# Substitutions in a minibinder against toxin CcdB

The binder covered a mixed surface of Hyphomicrobium toxin CcdB, where hydrophobic patches lay among loops bearing serines and charged side chains. The 77-residue minibinder met it mainly through helices 2 and 3.

Target sequence: MRQFDVFAKPSEASRDFAPFVIVLQSDLTMTKTTVVVAPLVLPDRLPEPSRLFPRMHVGETPLVLSTSELAGIGRKQLRQHVTNLSGSRDAIIAALDLLFTGI

Starting binder sequence: HSEQIEALLEIMEGLLEKARATDSAHEKFSYILQTEHYLAKLLDEFMGTPEYQDHKPRLREVFRQLSEIEHEFYFGN

The predicted pose of the binder on its target:
């Protein structure tokens, strides 16, 4: 498990709206029990890009990082690895900087 | 800029109220995304202005409520 790994969202709640989660926790701080993730949600009518909620793709599927919902979940719940979005690192880090230092 | 910031905050507060009140998952998702839209707009347009600092406590409460609703919606039982 590495930072920016994308998994199928383990909770069935709202899976039709948020099919994936992305690992945001640094590899250096990652524990064996829990990990910080955020949902990747389906966009509603092509929202404008924003610094806080960056857009990215899993395959051909456009998704938005719901940066306002950081969640600690059990690592064992992350079963179905889909991809890694390290290519979106700069956008994700900018969103996290805005979250932690702008508000 | 204070009137513009206040207007955006009022919009977001109303959307969060609707999100809590609805039993429809589709409506709740829509209200969450609209709240995110106005939050992003507020930050993009007004963060760094003197008036933004005056409104931070109210914005923090809006963000806290958004995060609470999102947590229940995306990761709830």
């Amino acid at each position: 498990m590495r930072q920016f790994d994308v998994f199928a969202k383990p909770s069935e709640a709202s899976r039709d709206f948020a099919p994936f989660v992305i690992v945001l926790q640094s590899d250096l701080t990652m524990t064996k029990t829990t990990v910080v993730v955020a949902p990747l949600v389906l966009p509603d009518r092509l929202p404008e890009p924003s610094r806080l909620f960056p857009r990215m793709h899993v395959g051909e599927t456009p998704l938005v990082l719901s940066t306002s919902e950081l969640a600690g979940i059990g690592r064992k719940q992350l079963r179905q690895h889909v991809t890694n979005l390290s290519g979106s690192r700069d956008a994700i880090i900018a969103a996290l900087d805005l979250l932690f230092t702008g508000i | 800029h204070s009137e513009q910031i206040e207007a955006l905050l009022e919009i977001m507060e109303g959307l969060l109220e609707k999100a809590r009140a609805t039993d429809s998952a589709h409506e709740k998702f829509s209200y969450i995304l609209q709240t995110e839209h106005y939050l992003a707009k507020l930050l993009d347009e007004f963060m760094g202005t003197p008036e933004y600092q005056d409104h931070k406590p109210r914005l923090r409460e809006v963000f806290r409520q958004l995060s609470e609703i999102e947590h229940e919606f995306y990761f709830g039982n």

All structures and binding outcomes here came from computation, not experiment. Each design was made from the current lead, initially the starting binder, and substituted residues always belong to the binder.

## Design 1: Glu36 to Arg, Phe63 to Asn

Glu36 in helix 2 touched target Phe53 and hydrogen-bonded to target Ser66 and Ser68. Phe63 in helix 3 lay against target Ser68, Leu99 and Ile103. Predicted binding weakened greatly relative to the current lead. No reliable pose emerged, perhaps because polar and hydrophobic contacts were disturbed together.

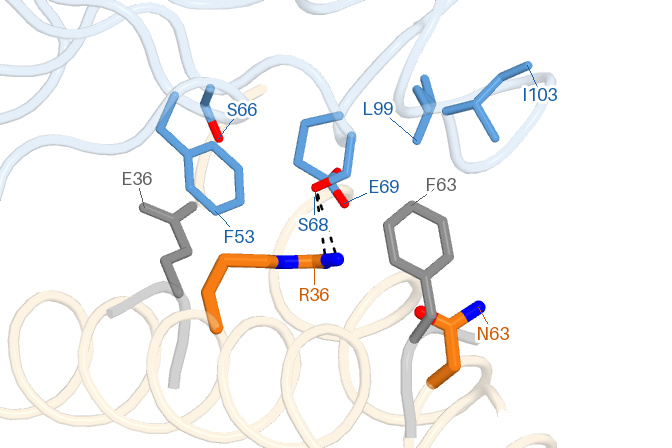
Glu36 to Arg and Phe63 to Asn, with old side chains gray, new ones orange, and target residues, including Phe53, Ser68 and Leu99, blue. In every panel, a dashed line is a polar contact in that particular model; the text goes by what most predictions agree on, which may be fewer bonds.

## Design 2: Leu39 to Ile, Tyr52 to Met, His71 to Tyr

Leu39 contacted target Leu52 and Phe53, while Tyr52 and His71 hydrogen-bonded to the target's Gly102 backbone and Glu69, respectively. The computed call was far worse. The binder could not be placed confidently, leaving the cause unresolved.

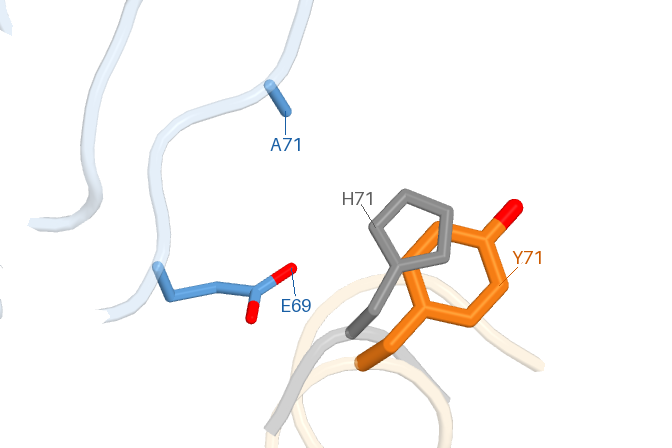
His71 to Tyr beside target Glu69 and Ala71.

## Design 3: Leu39 to Ile, Arg60 to Ala, Phe75 to Leu

Leu39 met target Leu52 and Phe53, Arg60 grazed target Ile103, and Phe75 nestled among target Lys9, Val21, Pro39, Glu69 and Ala71. For this variant, predicted affinity declined sharply. Its placement was uncertain; leucine may have underfilled the ring's site.

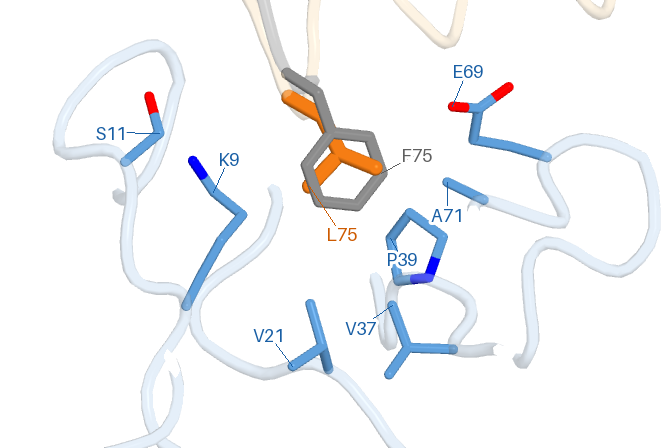
Phe75 to Leu near target Val21, Pro39 and Ala71.

## Design 4: Tyr52 to Phe, Leu66 to Lys, Glu70 to Arg

Tyr52 bonded to the target's Gly102 backbone and Leu66 brushed target Ser68. Glu70 hydrogen-bonded to that serine but sat near the like-charged target Glu69. The modelled binding outlook was strongly negative. Despite the seemingly attractive charge reversal, no dependable complex appeared.

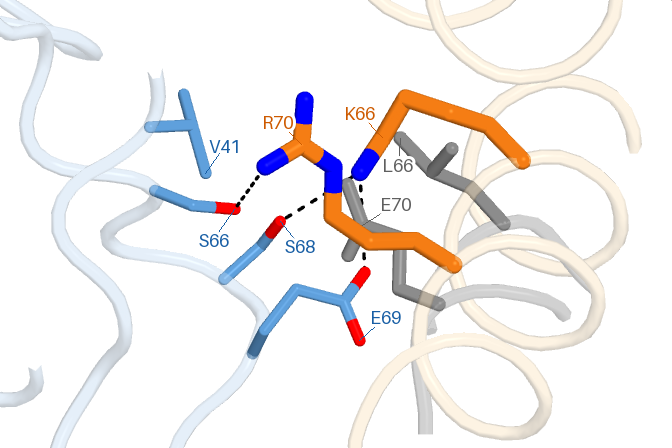
Glu70 to Arg and Leu66 to Lys near target Ser68 and Glu69.

## Design 5: Arg60 to Ile, Glu70 to His, Tyr74 to Lys

Along helix 3, Arg60 skimmed target Ile103, Glu70 met target Ser68 and Glu69, and Tyr74 covered target Ala18, Pro39, Val41 and Glu69. Binding was predicted to be much weaker than the current lead's. The pose was unresolved, but lysine plausibly suited that largely nonpolar patch poorly.

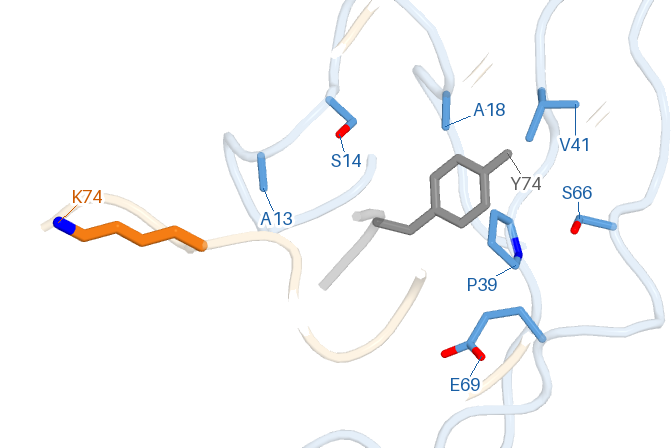
Tyr74 to Lys, overlaid on the earlier pose, near target Ala18, Pro39 and Val41.

## Design 6: Phe29 to Tyr, Lys56 to Phe

Phe29 in helix 2 rested on target Phe17 and Val41; Lys56 scarcely reached target Gly102 and Ile103. The prediction came out worse. Tyr29 added hydrogen bonds to the target's Leu42 and Pro43 backbone, while Phe56 found no steady partner. Binder Leu43 and Phe63 lost target Ile103, and binder Tyr52 lost its hydrogen bond, possibly outweighing the gains.

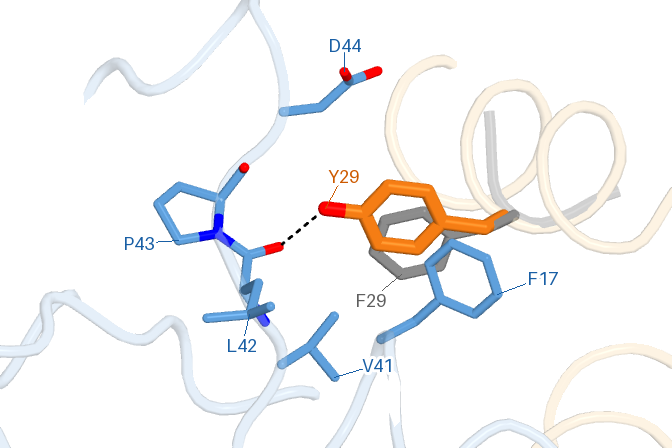
Phe29 to Tyr near target Phe17, Val41, Leu42 and Pro43.

## Design 7: Leu33 to Gln, Tyr52 to Phe

Leu33 in helix 2 leaned on target Asp44, and Tyr52 bonded to the target's Gly102 backbone. Predicted affinity held roughly steady, and the current lead stayed. Gln33 hydrogen-bonded to the target's Leu42 and Asp44 backbone, whereas Phe52, lacking a hydroxyl, lost its bond. The effects may have cancelled.

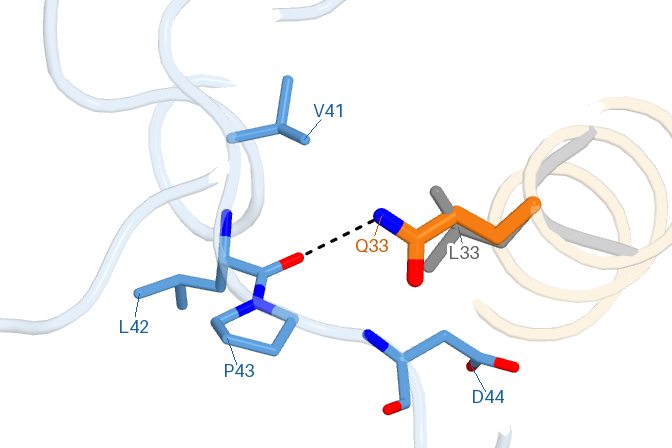
Leu33 to Gln beside target Leu42, Pro43 and Asp44.

## Design 8: Leu39 to Phe, Leu66 to Ser

Leu39 sat against target Leu52 and Phe53; Leu66 only grazed target Ser68. The expected effect on binding was strongly negative. No convincing pose remained. Phenylalanine may have crowded the patch, or serine may have destabilized helix 3.

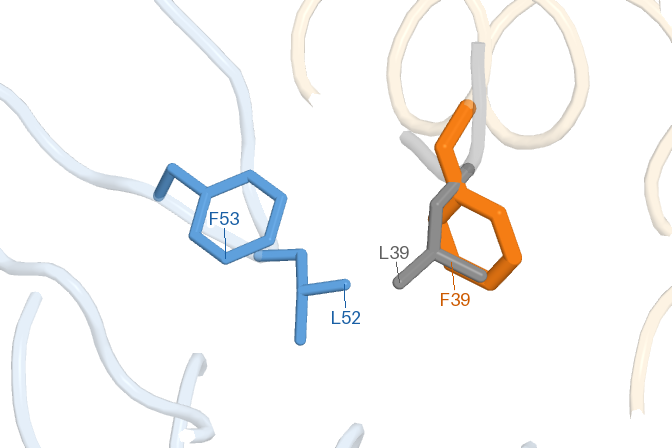
Leu39 to Phe beside target Leu52 and Phe53.

## Design 9: Asp44 to Ala, Glu70 to Lys

Binder Asp44 formed a salt bridge with target Arg51, and Glu70 contacted target Ser68 and Glu69. Computed binding fell far below the current lead's. The arrangement was uncertain; removing the bridge or introducing a long cation could each have contributed.

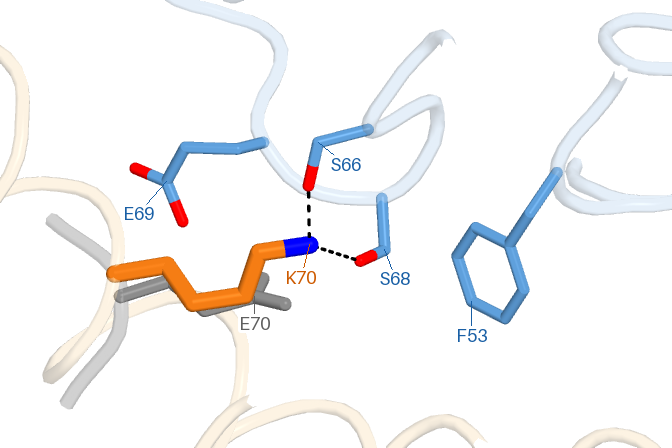
Glu70 to Lys near target Ser68 and Glu69.

## Design 10: His37 to Arg, Glu70 to Ala

His37 in helix 2 had no steady target contact, while Glu70 bonded to target Ser68 beside the target's acidic Glu69. The computed call was better, and this became the current lead. Arg37 formed a salt bridge with target Asp44, although it also touched the like-charged target Arg45. Ala70 still touched target Glu69. The new bridge, relief of acid repulsion, or both probably outweighed lost hydrogen bonds to target Ser68 and Gly102.

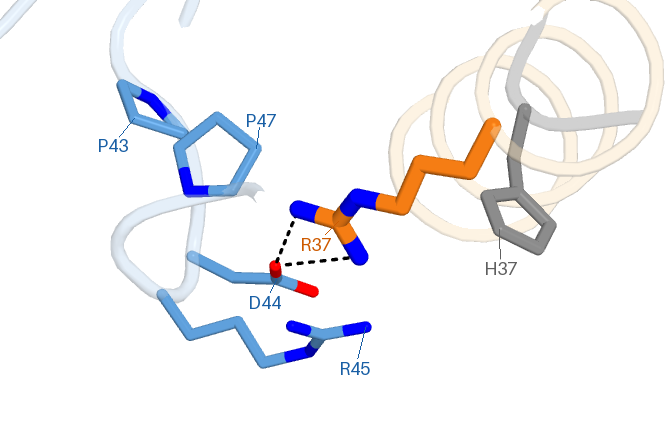
His37 to Arg near target Asp44 and Arg45.

## Design 11: Ala25 to Arg, Leu43 to Met, Phe75 to Tyr

Ala25 touched target Phe17, Leu43 met target Ile103, and Phe75 covered target Pro39, Glu69 and Ala71. For this variant, predicted affinity declined. Arg25 bonded to target Ser14, Met43 added target Gly102, and Tyr75 bonded to the target's Glu69 backbone. Packing on target Leu42 and Arg45 was lost, but the contacts did not clearly explain the decline.

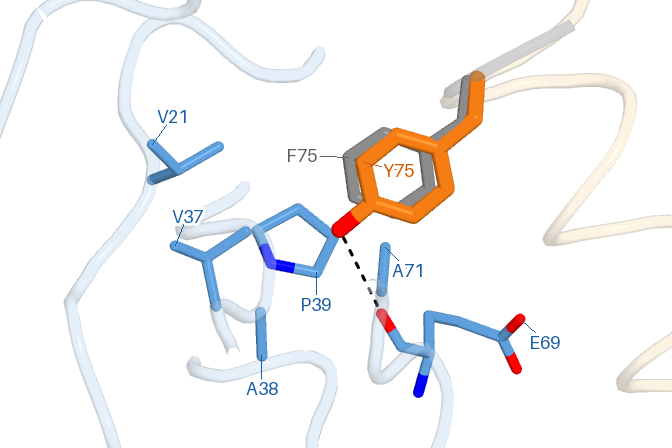
Phe75 to Tyr near target Pro39, Glu69 and Ala71.

## Design 12: Ala25 to Met, Tyr52 to Phe, Phe63 to His

Ala25 met target Phe17, Tyr52 brushed target Gly102 and Ile103, and Phe63 contacted target Ser68, Leu99 and Ile103. The modelled outlook was negative. Met25 added target Ser14, Phe52 disengaged, and His63 hydrogen-bonded to target Ser68 but left both aliphatic residues. That lost hydrophobic packing was a likely cost.

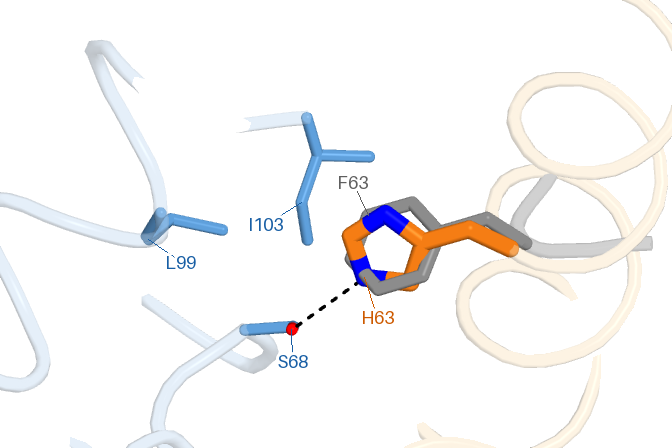
Phe63 to His near target Ser68, Leu99 and Ile103.

## Design 13: Glu36 to Leu, Phe75 to Ala

Glu36 touched target Phe53 and bonded to target Ser66; Phe75 lay on target Pro39, Glu69 and Ala71. Predicted binding weakened severely against the current lead. No trustworthy pose resulted, possibly because leucine's side chain cannot hydrogen-bond and alanine cannot fill a ring's space.

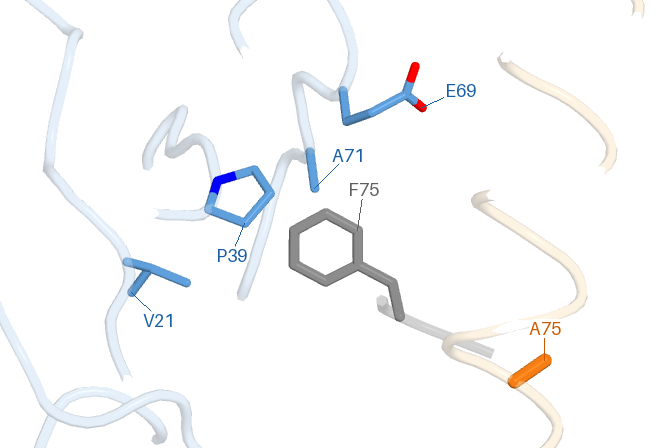
Phe75 to Ala, overlaid on the earlier pose, near target Pro39, Glu69 and Ala71.

## Design 14: Phe29 to Asn, Leu33 to Gln, Phe75 to Tyr

Phe29 contacted target Phe17, Val41 and Leu42; Leu33 touched target Pro43; Phe75 covered target Pro39, Glu69 and Ala71. The prediction was better, and all three substitutions were carried forward. Asn29 retained only target Phe17. Gln33 bonded to the target backbone at Leu42 and Asp44, and Tyr75 did so at Glu69 while preserving the ring's packing. These bonds plausibly helped, though each had appeared earlier without a net gain, so context seemed to matter.

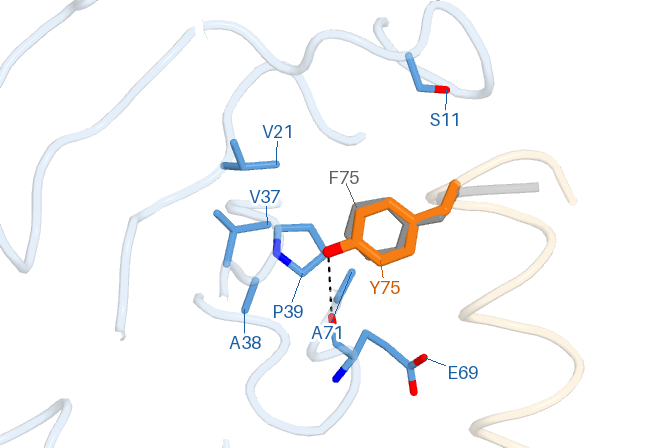
Phe75 to Tyr among target Val37, Pro39, Glu69 and Ala71.

## Design 15: Asp44 to Leu, Ala70 to Gly, Phe73 to Ala

Binder Asp44 paired with target Arg51, Ala70 touched target Glu69, and Phe73 rested on target Ser14 and Phe17. Predicted affinity dropped steeply. Placement was unreliable, and the missing charge, missing ring and a more flexible helix were all possible causes.

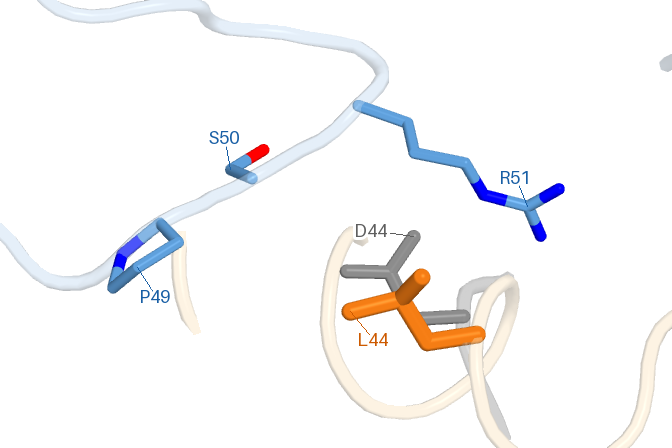
Asp44 to Leu, overlaid on the earlier pose, near target Pro49, Ser50 and Arg51.

## Design 16: Ser2 to Asn, Glu36 to Gln, Ala40 to Gly

Ser2 in helix 1 had no steady target partner. Glu36 and Ala40 touched target Phe53, with Glu36 also bonding to target Ser66. The computed outlook was positive, making this the current lead. Asn2 stayed unengaged and Gln36 kept both contacts. Gly40 made only glancing contact, but binder Leu43 reached target Leu52, and binder Asp44 gained the target's Ser50 and Arg51 backbone. Removing a methyl group may have let helix 2 settle closer.

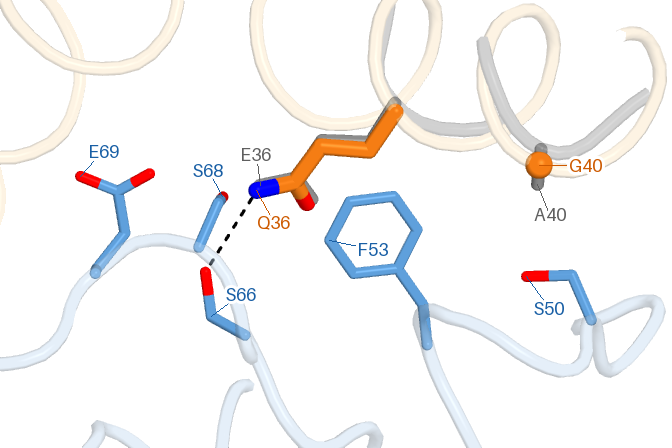
Glu36 to Gln and Ala40 to Gly near target Ser50, Phe53 and Ser66.

## Design 17: Phe46 to Tyr, Ser67 to Arg

Phe46 in helix 2 lacked steady target contact, and Ser67 in helix 3 skimmed target Ser68 and Glu69. Predicted binding improved over the current lead, and both substitutions were kept. Tyr46 remained unengaged, while Arg67 lay against target Ser68. Its longer reach may have helped, although binder Leu43 lost a backbone bond to target Arg51.

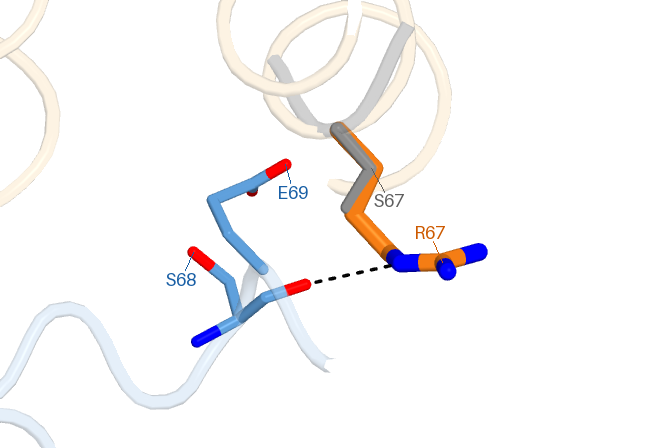
Ser67 to Arg beside target Ser68 and Glu69.

## Design 18: Leu43 to Lys, Phe73 to Lys

Leu43 contacted target Leu52 and Ile103; Phe73 met target Ser14 and Phe17. The computed call was far worse. No credible pose emerged, probably because charged side chains now faced two hydrophobic patches.

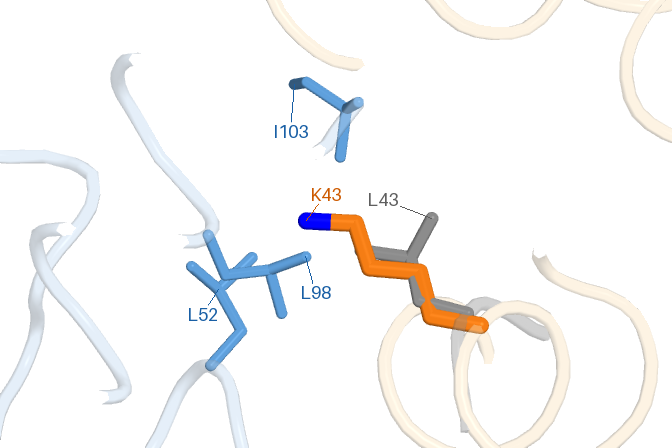
Leu43 to Lys, overlaid on the earlier pose, near target Leu52, Leu98 and Ile103.

## Design 19: Arg67 to Gln, Ala70 to Thr, Tyr74 to Phe

Arg67 touched target Ser68, Ala70 met target Glu69, and Tyr74 covered target Ala18, Pro39 and Val41. For this variant, predicted affinity declined greatly. Yet Gln67 bonded to the target's Ser68 backbone, Thr70 bonded to target Glu69, and Phe74 retained the ring contacts. Binder Gln33 lost target Val41, but the contacts did not explain so large a fall.

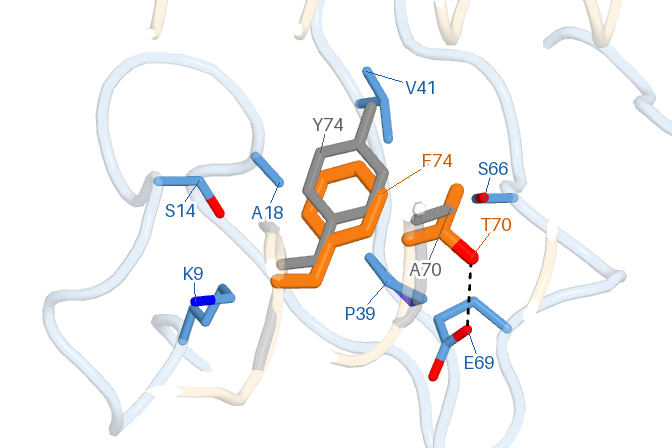
Tyr74 to Phe and Ala70 to Thr near target Pro39, Val41 and Glu69.

## The resulting binder

Design 17 was the overall best, combining the substitutions of designs 10, 14, 16 and 17. It had a confidently modelled interface and was predicted to bind far better than the start.

Final binder sequence: HNEQIEALLEIMEGLLEKARATDSAHEKNSYIQQTQRYLGKLLDEYMGTPEYQDHKPRLREVFRQLREIAHEFYYGN

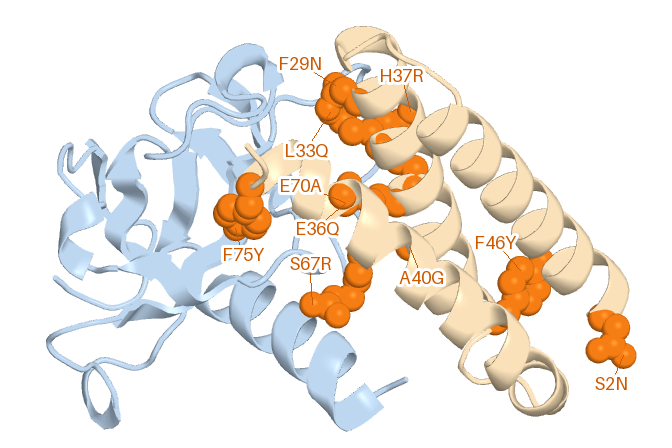
The final complex, with the target pale blue, the binder pale orange, and side chains differing from the start as orange spheres.

## What this target wants from a binder

No substitution was tested alone, so these preferences are inferences. The predictions favored a hydrophobic framework: binder Leu39 and Leu43 against target Leu52, Phe53 and Ile103, binder Phe63 on target Leu99, and aromatic rings at binder positions 73 to 75 over target Phe17, Pro39, Val41 and Ala71.

Around it, they favored binder Gln33 and Tyr75 bonding to target backbone, Gln36 bonding to target Ser66, and complementary charges, with binder Arg37 facing target Asp44 and binder Asp44 near target Arg51. Small residues suited binder positions 40 (glycine) and 70 (alanine), and a long arginine suited 67.

The predictions disfavored designs that shrank the rings at 63, 73 or 75, put lysine on hydrophobic patches, reshaped Leu39, removed binder Asp44, or placed a cation at 70. Extra hydrogen bonds alone did not ensure better predicted binding.